The starting design is an 88-residue minibinder that rests three helices and their adjoining loops against 2-amino-4-hydroxy-6-hydroxymethyldihydropteridine pyrophosphokinase from a Planctomycetota bacterium. Every structure and binding outcome described here is computed, with none measured in a laboratory.

Target sequence: MSERVTAAIAVGSNLGDRERNLKRAQSLLEKTSGVVLLRRSSWHETEPVGGPSDQGPFLNGVFLVETTLAAEALLQELQRIETKLGRERANELHHGPRAMDLDLLWHGTTSSATPDLTLPHHGLEERRFVLAPLAEILPEHLLPGCGRSVRERLEQLEATALS

Starting design: QMSEEKLAKLMYLVLQMAQIHAYSPVGSPEYEEASELQRKAKEFVKTLPPEVQKKAVELYASYPLVRVTPEEAEKFKKELEEFLKKNQ

Folding the sequences together gives this model.
Amino acid sequence: MSERVTAAIAVGSNLGDRERNLKRAQSLLEKTSGVVLLRRSSWHETEPVGGPSDQGPFLNGVFLVETTLAAEALLQELQRIETKLGRERANELHHGPRAMDLDLLWHGTTSSATPDLTLPHHGLEERRFVLAPLAEILPEHLLPGCGRSVRERLEQLEATALS
Amino acid sequence: QMSEEKLAKLMYLVLQMAQIHAYSPVGSPEYEEASELQRKAKEFVKTLPPEVQKKAVELYASYPLVRVTPEEAEKFKKELEEFLKKNQ
Repeated sequence: MSERVTAAIAVGSNLGDRERNLKRAQSLLEKTSGVVLLRRSSWHETEPVGGPSDQGPFLNGVFLVETTLAAEALLQELQRIETKLGRERANELHHGPRAMDLDLLWHGTTSSATPDLTLPHHGLEERRFVLAPLAEILPEHLLPGCGRSVRERLEQLEATALS
Repeated sequence: QMSEEKLAKLMYLVLQMAQIHAYSPVGSPEYEEASELQRKAKEFVKTLPPEVQKKAVELYASYPLVRVTPEEAEKFKKELEEFLKKNQ
């Protein structure tokens, strides 16, 4: 009997109809065998950090799922969703880039530090665009690195940005 | 004194409060109650030696968040309330 665990997935889109992209990603994730959507955040608009200066703002969110998939298998499914939505957008726009990103933030208690899979995700405790939507759904959850709650870490990052 | 077994039980119960967040509307009485219990547990842990505080975070991170029934969630809430009352 496969163990069921909770996993958190960050999602973002800054190309095309961003909300449609995010809703389509949600729909594909809900249809993935071995995955049950428990909760999702609302969509949060954020400015891009790093990368090409001509990028538009992101819509970001977090999905909280229950899964029987191993971390590697879940990551493969997320990558398939990214490719599918990117290919569909490319067909609409004649070879465009990927329309969205899906990042696995954690998977049960799985710890991994390989180039292909880093868990917990290296950006989990450092990125406002991850922590803000996560704080909406799990404000008091303790982060494994710093030991602060999601809410406290977000406040800490916001305080540092204003100083 | 706080044994590792007792600390592990505390942190397991604190993690189970996240179940209530996963299934309750933001701002509901159940949601706010779970948040308050997690805050009280964190304040209690802050009274412990620094090495024990580090262990508490490790123990918390060692448990997966797993869906439970509403009856199980209420049981864990009561156990955490009782634990915190006994260890003020």

Binder H21 and S24 make backbone hydrogen bonds to target R39. In helix 2, binder R39 and K42 form salt bridges with target E140 and E152, respectively. In helix 3, binder Y60 lies against target H141 and L142, and in the following loop L65 pairs its backbone with target T6.

All mutations are in the binder. Each mutant is built from and compared with the reference, the best design so far.

True or false: L to V at position 15, with Y to E at position 60, strengthens binding.

Prediction: False; binding gets weaker. In the reference, binder L15 only grazes target H141, while Y60 packs on and hydrogen bonds to both H141 and L142. The mutant cannot be placed reliably. Trading an aromatic ring for a charge is the likelier cause, though the mutations are not separated.

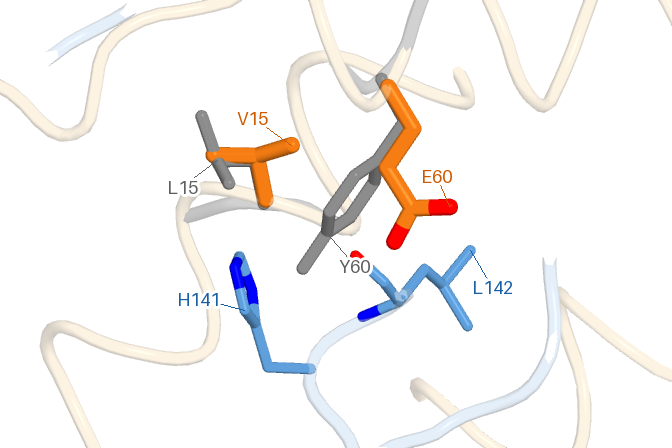
Y to E at 60 and L to V at 15, overlaid on the earlier pose near target H141 and L142, with old side chains gray, new ones orange and target residues blue. Only one of the repeated predictions is pictured each time, with dashes for its possible hydrogen bonds; the text goes by what most predictions agree on, which may be fewer bonds.

What's the binding verdict on S to D at position 35, with L to Q at position 65?

Prediction: Unfavorable; much weaker binding, with no dependable pose. Binder S35 sits at the edge of target E140, where aspartate could be repelled. L65 packs on target T6, a job that polar glutamine may do less well. Either could be responsible.

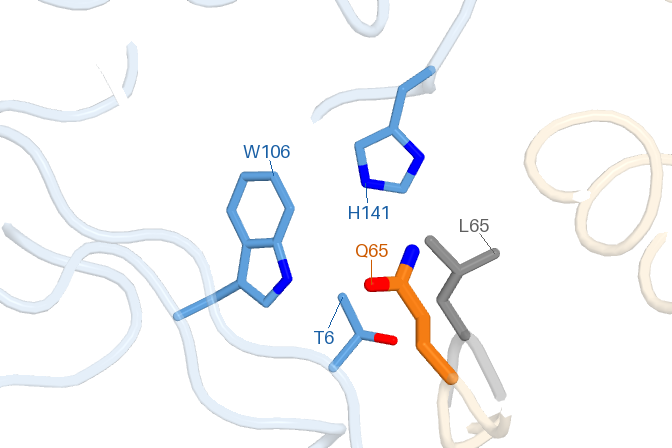
L to Q at 65, overlaid on the earlier pose near target T6, W106 and H141.

Does a mutant with Y to F at position 23, S to F at 62, L to W at 65 and R to E at 67 outperform the reference?

Prediction: No, it underperforms badly, and its placement is uncertain. Binder Y23 and S62 have only marginal contacts to lose. Tryptophan may crowd target T6, and glutamate at 67 would turn a salt bridge with target E66 into a meeting of like charges. No single mutation can be blamed.

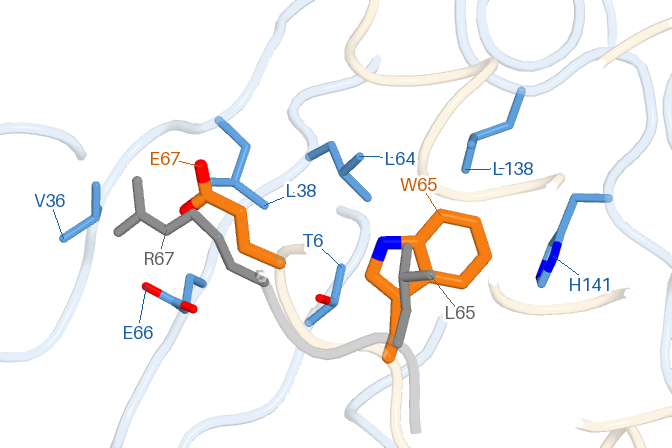
L to W at 65 and R to E at 67, overlaid on the earlier pose near target T6, L38, E66 and H141.

Should I expect L to F at position 15, with R to Q at position 39, to boost binding?

Prediction: No, expect a steep decline. The mutant finds no convincing pose. Glutamine lacks the charge that pairs binder R39 with target E140, a plausible loss, but the bulkier ring at 15 in helix 1 may also contribute.

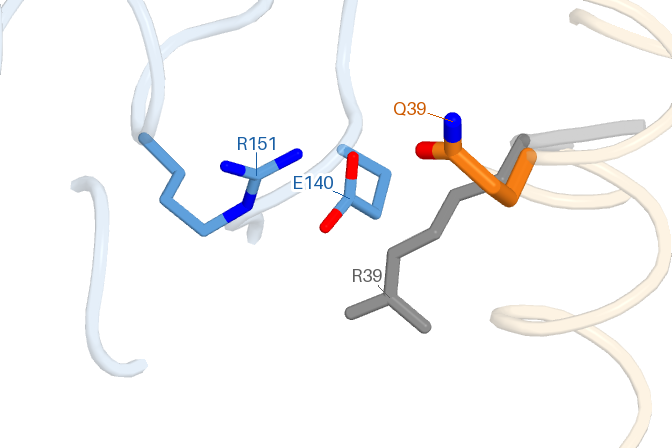
R to Q at 39, overlaid on the earlier pose near target E140 and R151.

Is binding stronger or weaker with A to S at position 22, V to I at 26, R to A at 39 and V to L at 66?

Prediction: Much weaker, with the docking unresolved. Binder A22, V26 and V66 only skim the target in the reference. The salt bridge from binder R39 is again removed, which suggests it matters without isolating its effect.

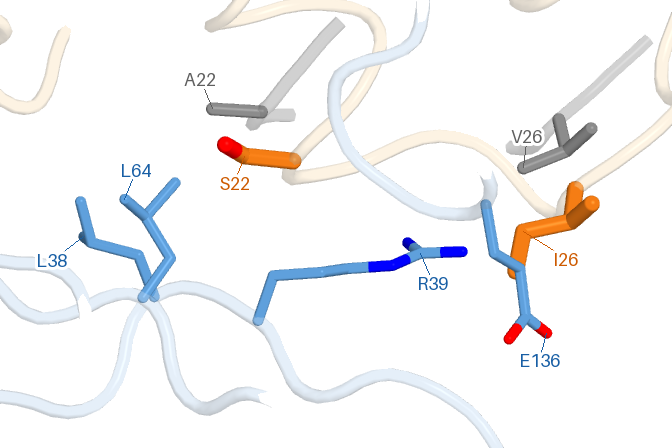
A to S at 22 and V to I at 26, with target L38, R39, L64 and E136.

True or false: A to M at position 61 strengthens binding.

Prediction: False; binding gets weaker. Binder A61, in helix 3, packs against target P144. The mutant has no reliable pose, perhaps because a space that suits a methyl group cannot hold methionine.

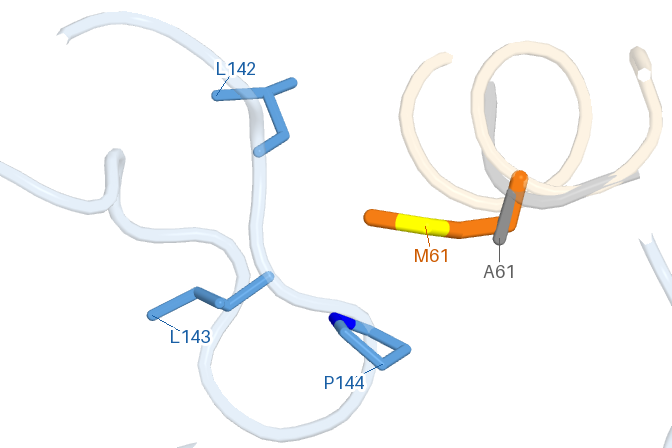
A to M at 61, with target L142, L143 and P144.

What's the binding verdict on Y to M at position 23?

Prediction: Indifferent; no real change. This helix 1 position swaps a faint contact with target L38 for one with target R39. Binder A22 gains contacts with target R39 and L138, while Y31 loses its packing on target P139 and Y60 its hydrogen bond to L142. These shifts may cancel, and the reference stays.

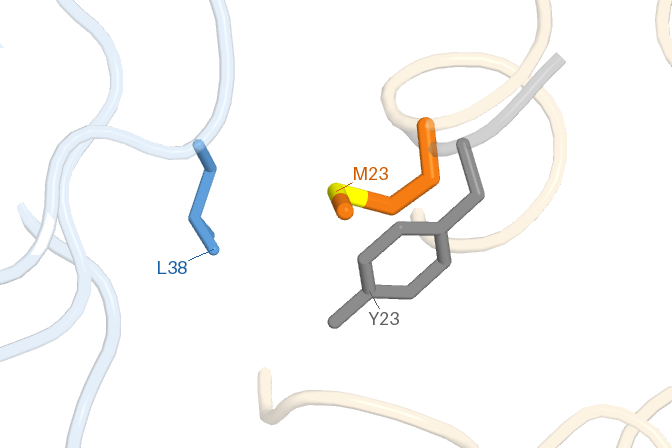
Y to M at 23, beside target L38.

Does the mutant with H to E at position 21 outperform the reference?

Prediction: Yes, it outperforms, and becomes the reference. Binder H21 has a backbone hydrogen bond to target R39 and packs on E140. Glutamate loses that bond but packs on both P139 and E140, while binder R67 stops packing on target E66. A closer fit to the target loop may help, but the contacts do not clearly explain the gain.

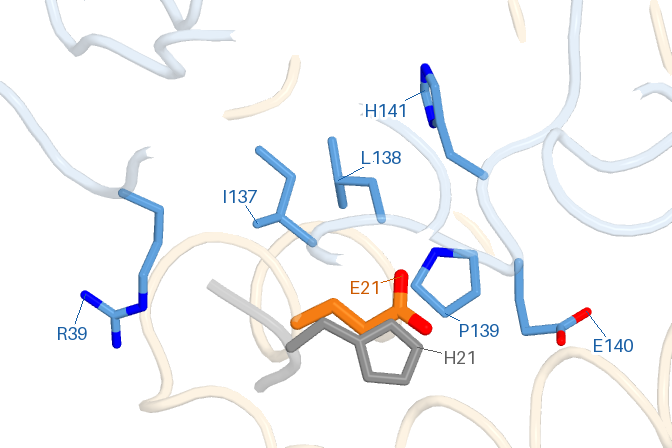
H to E at 21, with target R39 and the stretch from I137 to H141.

Should I expect K to R at position 46 to boost binding?

Prediction: Yes, a boost is likely. Binder K46, in helix 2, scarcely reaches target E152, whereas arginine forms a salt bridge with it, probably thanks to its longer reach and broad charged tip. Binder Y31 also gains a hydrogen bond to the backbone of target I137. R46 is carried forward.

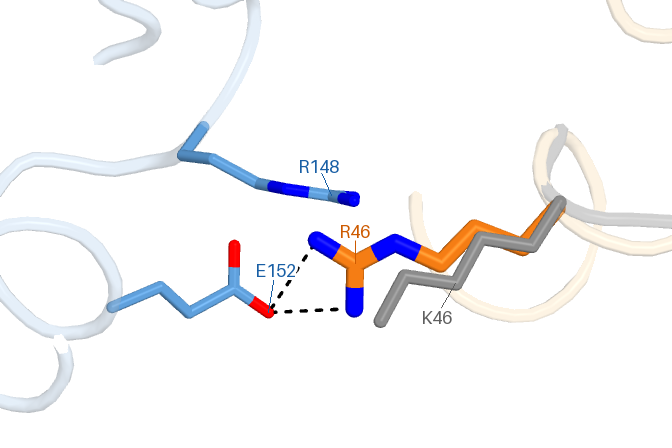
K to R at 46, with target R148 and E152.

Is binding stronger or weaker with Y to W at position 60?

Prediction: Much weaker. Tryptophan still packs on target H141 and L142 but loses tyrosine's hydrogen bond to H141. New contacts from binder E21 and A22 do not compensate. The larger ring may fit poorly, though the contacts leave the size of the drop unexplained.

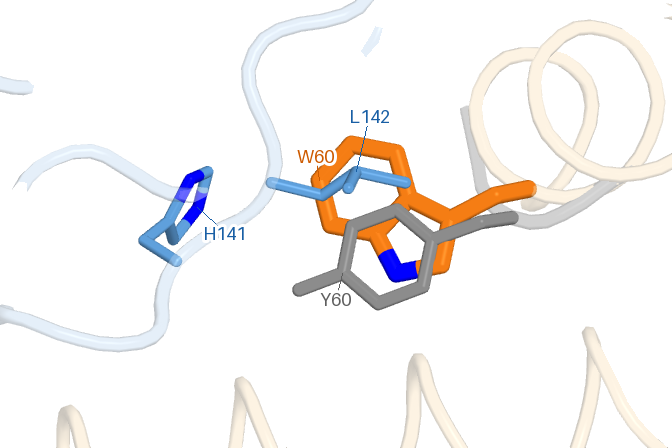
Y to W at 60, with target H141 and L142.

True or false: V to I at position 26, with A to M at position 61, strengthens binding.

Prediction: False; binding gets far weaker, and no trustworthy pose emerges. In the reference, binder V26 packs on target I137, and A61 lies near target T109 and P144. Methionine is the main suspect, since it is already unfavorable alone.

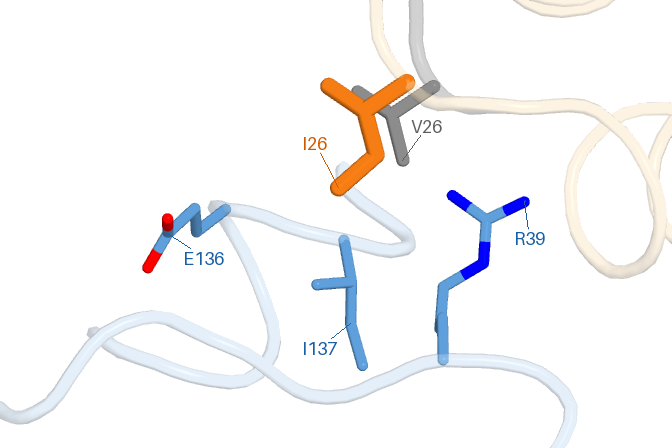
V to I at 26, with target R39, E136 and I137.

What's the binding verdict on S to N at position 35?

Prediction: Unfavorable; much weaker binding, with no settled placement. Binder S35 only brushes target P139 and E140, so lost contacts explain little. Both asparagine and the earlier aspartate are larger than serine, hinting that room is limited.

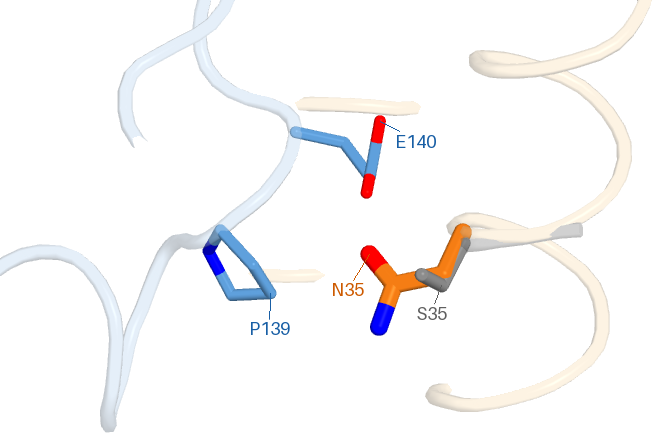
S to N at 35, with target P139 and E140.

Does a mutant with L to A at position 15, S to A at 24, V to I at 26 and K to Y at 42 outperform the reference?

Prediction: Yes, it outperforms, and all four mutations are kept. In the outgoing reference, binder K42 forms a salt bridge with target E140 and packs on L142, but sits near positively charged R151. Tyrosine removes that like-charge pairing, hydrogen bonds to the E140 backbone and packs on E140, L142 and S149.

Binder I26 adds packing on target R39 to that on I137. A24 retains its backbone hydrogen bond, position 15 has no steady contact before or after, and binder E21 and A22 each gain a contact. Tyrosine is an appealing explanation, but the credit belongs to the set.

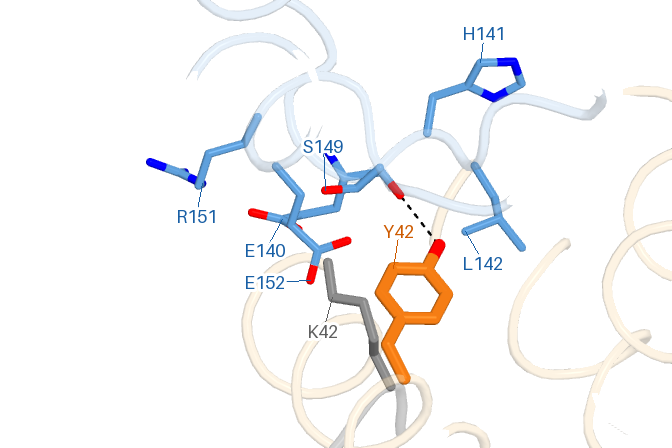
K to Y at 42, with target E140, L142, S149 and R151.

Should I expect A to T at position 24, with Y to F at position 63, to boost binding?

Prediction: No, expect no change. Binder position 24 hydrogen bonds to target R39 through its backbone, which threonine preserves, and either ring at 63 only grazes target T109. Neither mutation is kept.

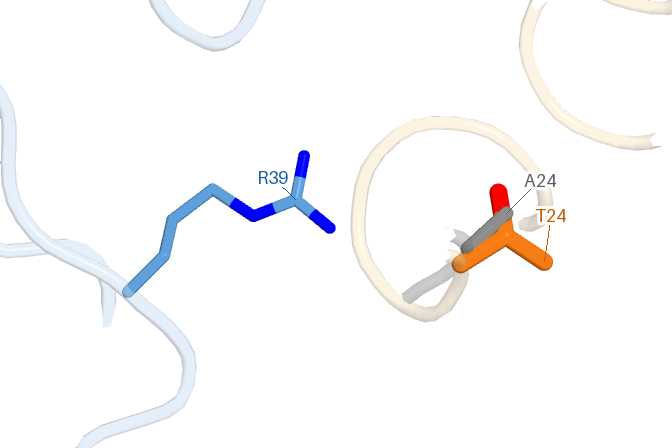
A to T at 24, beside target R39.

Is binding stronger or weaker with E to L at position 21, A to Q at 22, Y to L at 31 and R to W at 46?

Prediction: Much weaker. Binder L21 gives up packing on target L138 and P139 for a backbone hydrogen bond to R39. Q22 leaves target R39 for T6 and L64, and position 31 remains marginal. W46 packs on target L142, G147 and R148, but replaces the E152 salt bridge with a hydrogen bond. Binder Y60 also loses its hold on target H141 and its hydrogen bond to L142. The new contacts apparently cannot make up for those displaced.

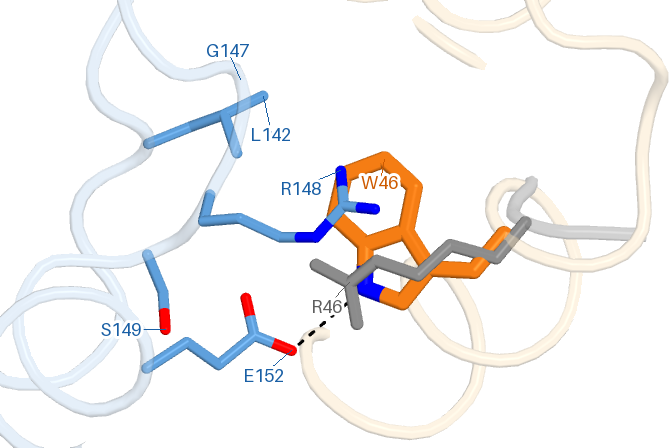
R to W at 46, with target L142, G147, R148 and E152.

True or false: Q to S at position 19, with P to K at position 29, strengthens binding.

Prediction: True, binding improves, and this mutant becomes the reference. Neither position touches the target steadily, before or after, though binder L65 gains packing on target H141. The benefit may be indirect, through how helices 1 and 2 are arranged; the contacts do not settle it.

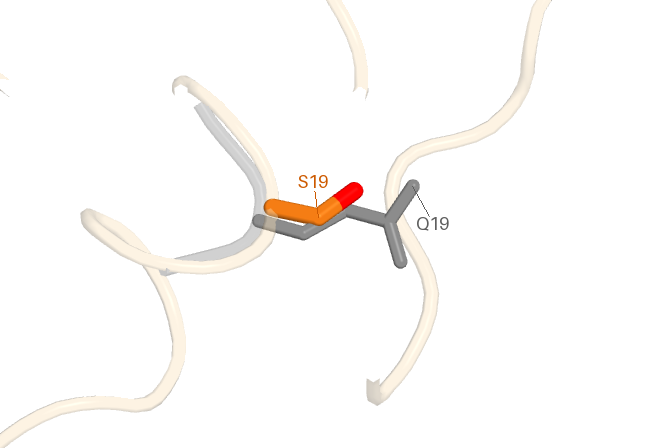
Q to S at 19, with no target residue close enough to draw.

What's the binding verdict on Y to F at position 60?

Prediction: Indifferent; no real change, so tyrosine stays. Phenylalanine loses the hydrogen bonds to target H141 and L142 but still packs on both. Binder L65 loses its backbone pairing with target T6, while Y31 gains a hydrogen bond to target I137. Given the tryptophan result, ring size and shape seem to matter more than the hydroxyl.

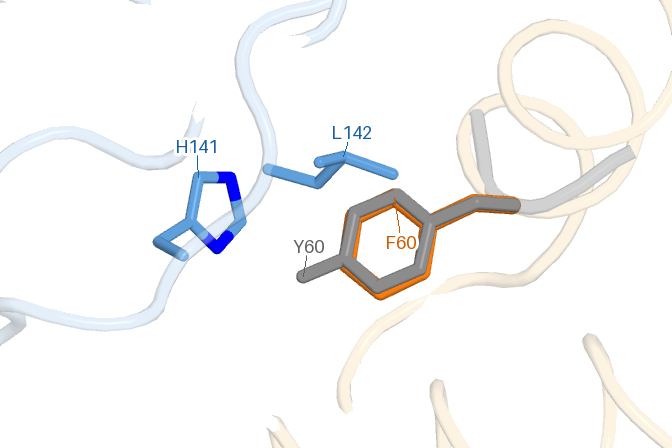
Y to F at 60, with target H141 and L142.

Does a mutant with E to Y at position 21 and Y to F at position 60 outperform the reference?

Prediction: No, it underperforms by a wide margin. Binder Y21 retains glutamate's contacts with target R39 and L138 through E140, and Y31 gains packing on target R39. However, F60 packs only on target L142, and binder L65 loses both its T6 backbone pairing and its H141 packing. Since F60 alone is neutral, Y21 or the combination is implicated, perhaps by shifting how the binder sits.

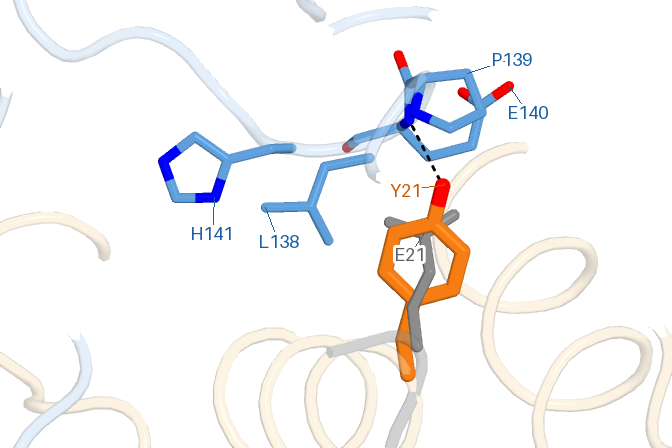
E to Y at 21, with target L138, P139, E140 and H141.

The best design overall is the reference carrying A15, S19, E21, A24, I26, K29, Y42 and R46. It is predicted to bind far better than the start, with a confidently modelled interface.

Final design: QMSEEKLAKLMYLVAQMASIEAYAPIGSKEYEEASELQRKAYEFVRTLPPEVQKKAVELYASYPLVRVTPEEAEKFKKELEEFLKKNQ

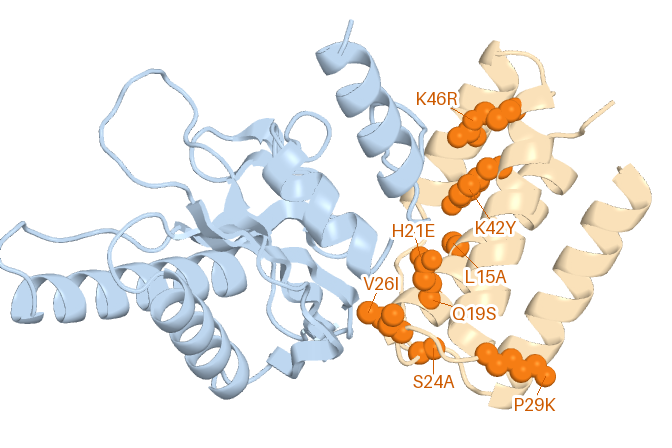
The final complex, with the target pale blue, the binder pale orange and side chains that differ from the start as orange spheres.

The predictions favor a binder that follows the target's loop from L138 to L142. Binder position 21 does best with glutamate among the residues tried, and position 60 suits tyrosine or phenylalanine against target H141 and L142. Arginine at 46 pairs with target E152. Arginine at 39, tyrosine at 42 and leucine at 65 also carry the interface, facing target E140, L142 and T6, though none is tested alone. Around target R39, the binder relies on backbone hydrogen bonds from positions 21, 22 and 24, with packing from isoleucine at 26.

The predictions also favor keeping binder positions 35 and 61 small, and avoiding tryptophan at 60. Mutants that remove the charge at binder position 39, replace L65, or put leucine or tyrosine at 21 all fare poorly, though always alongside other mutations.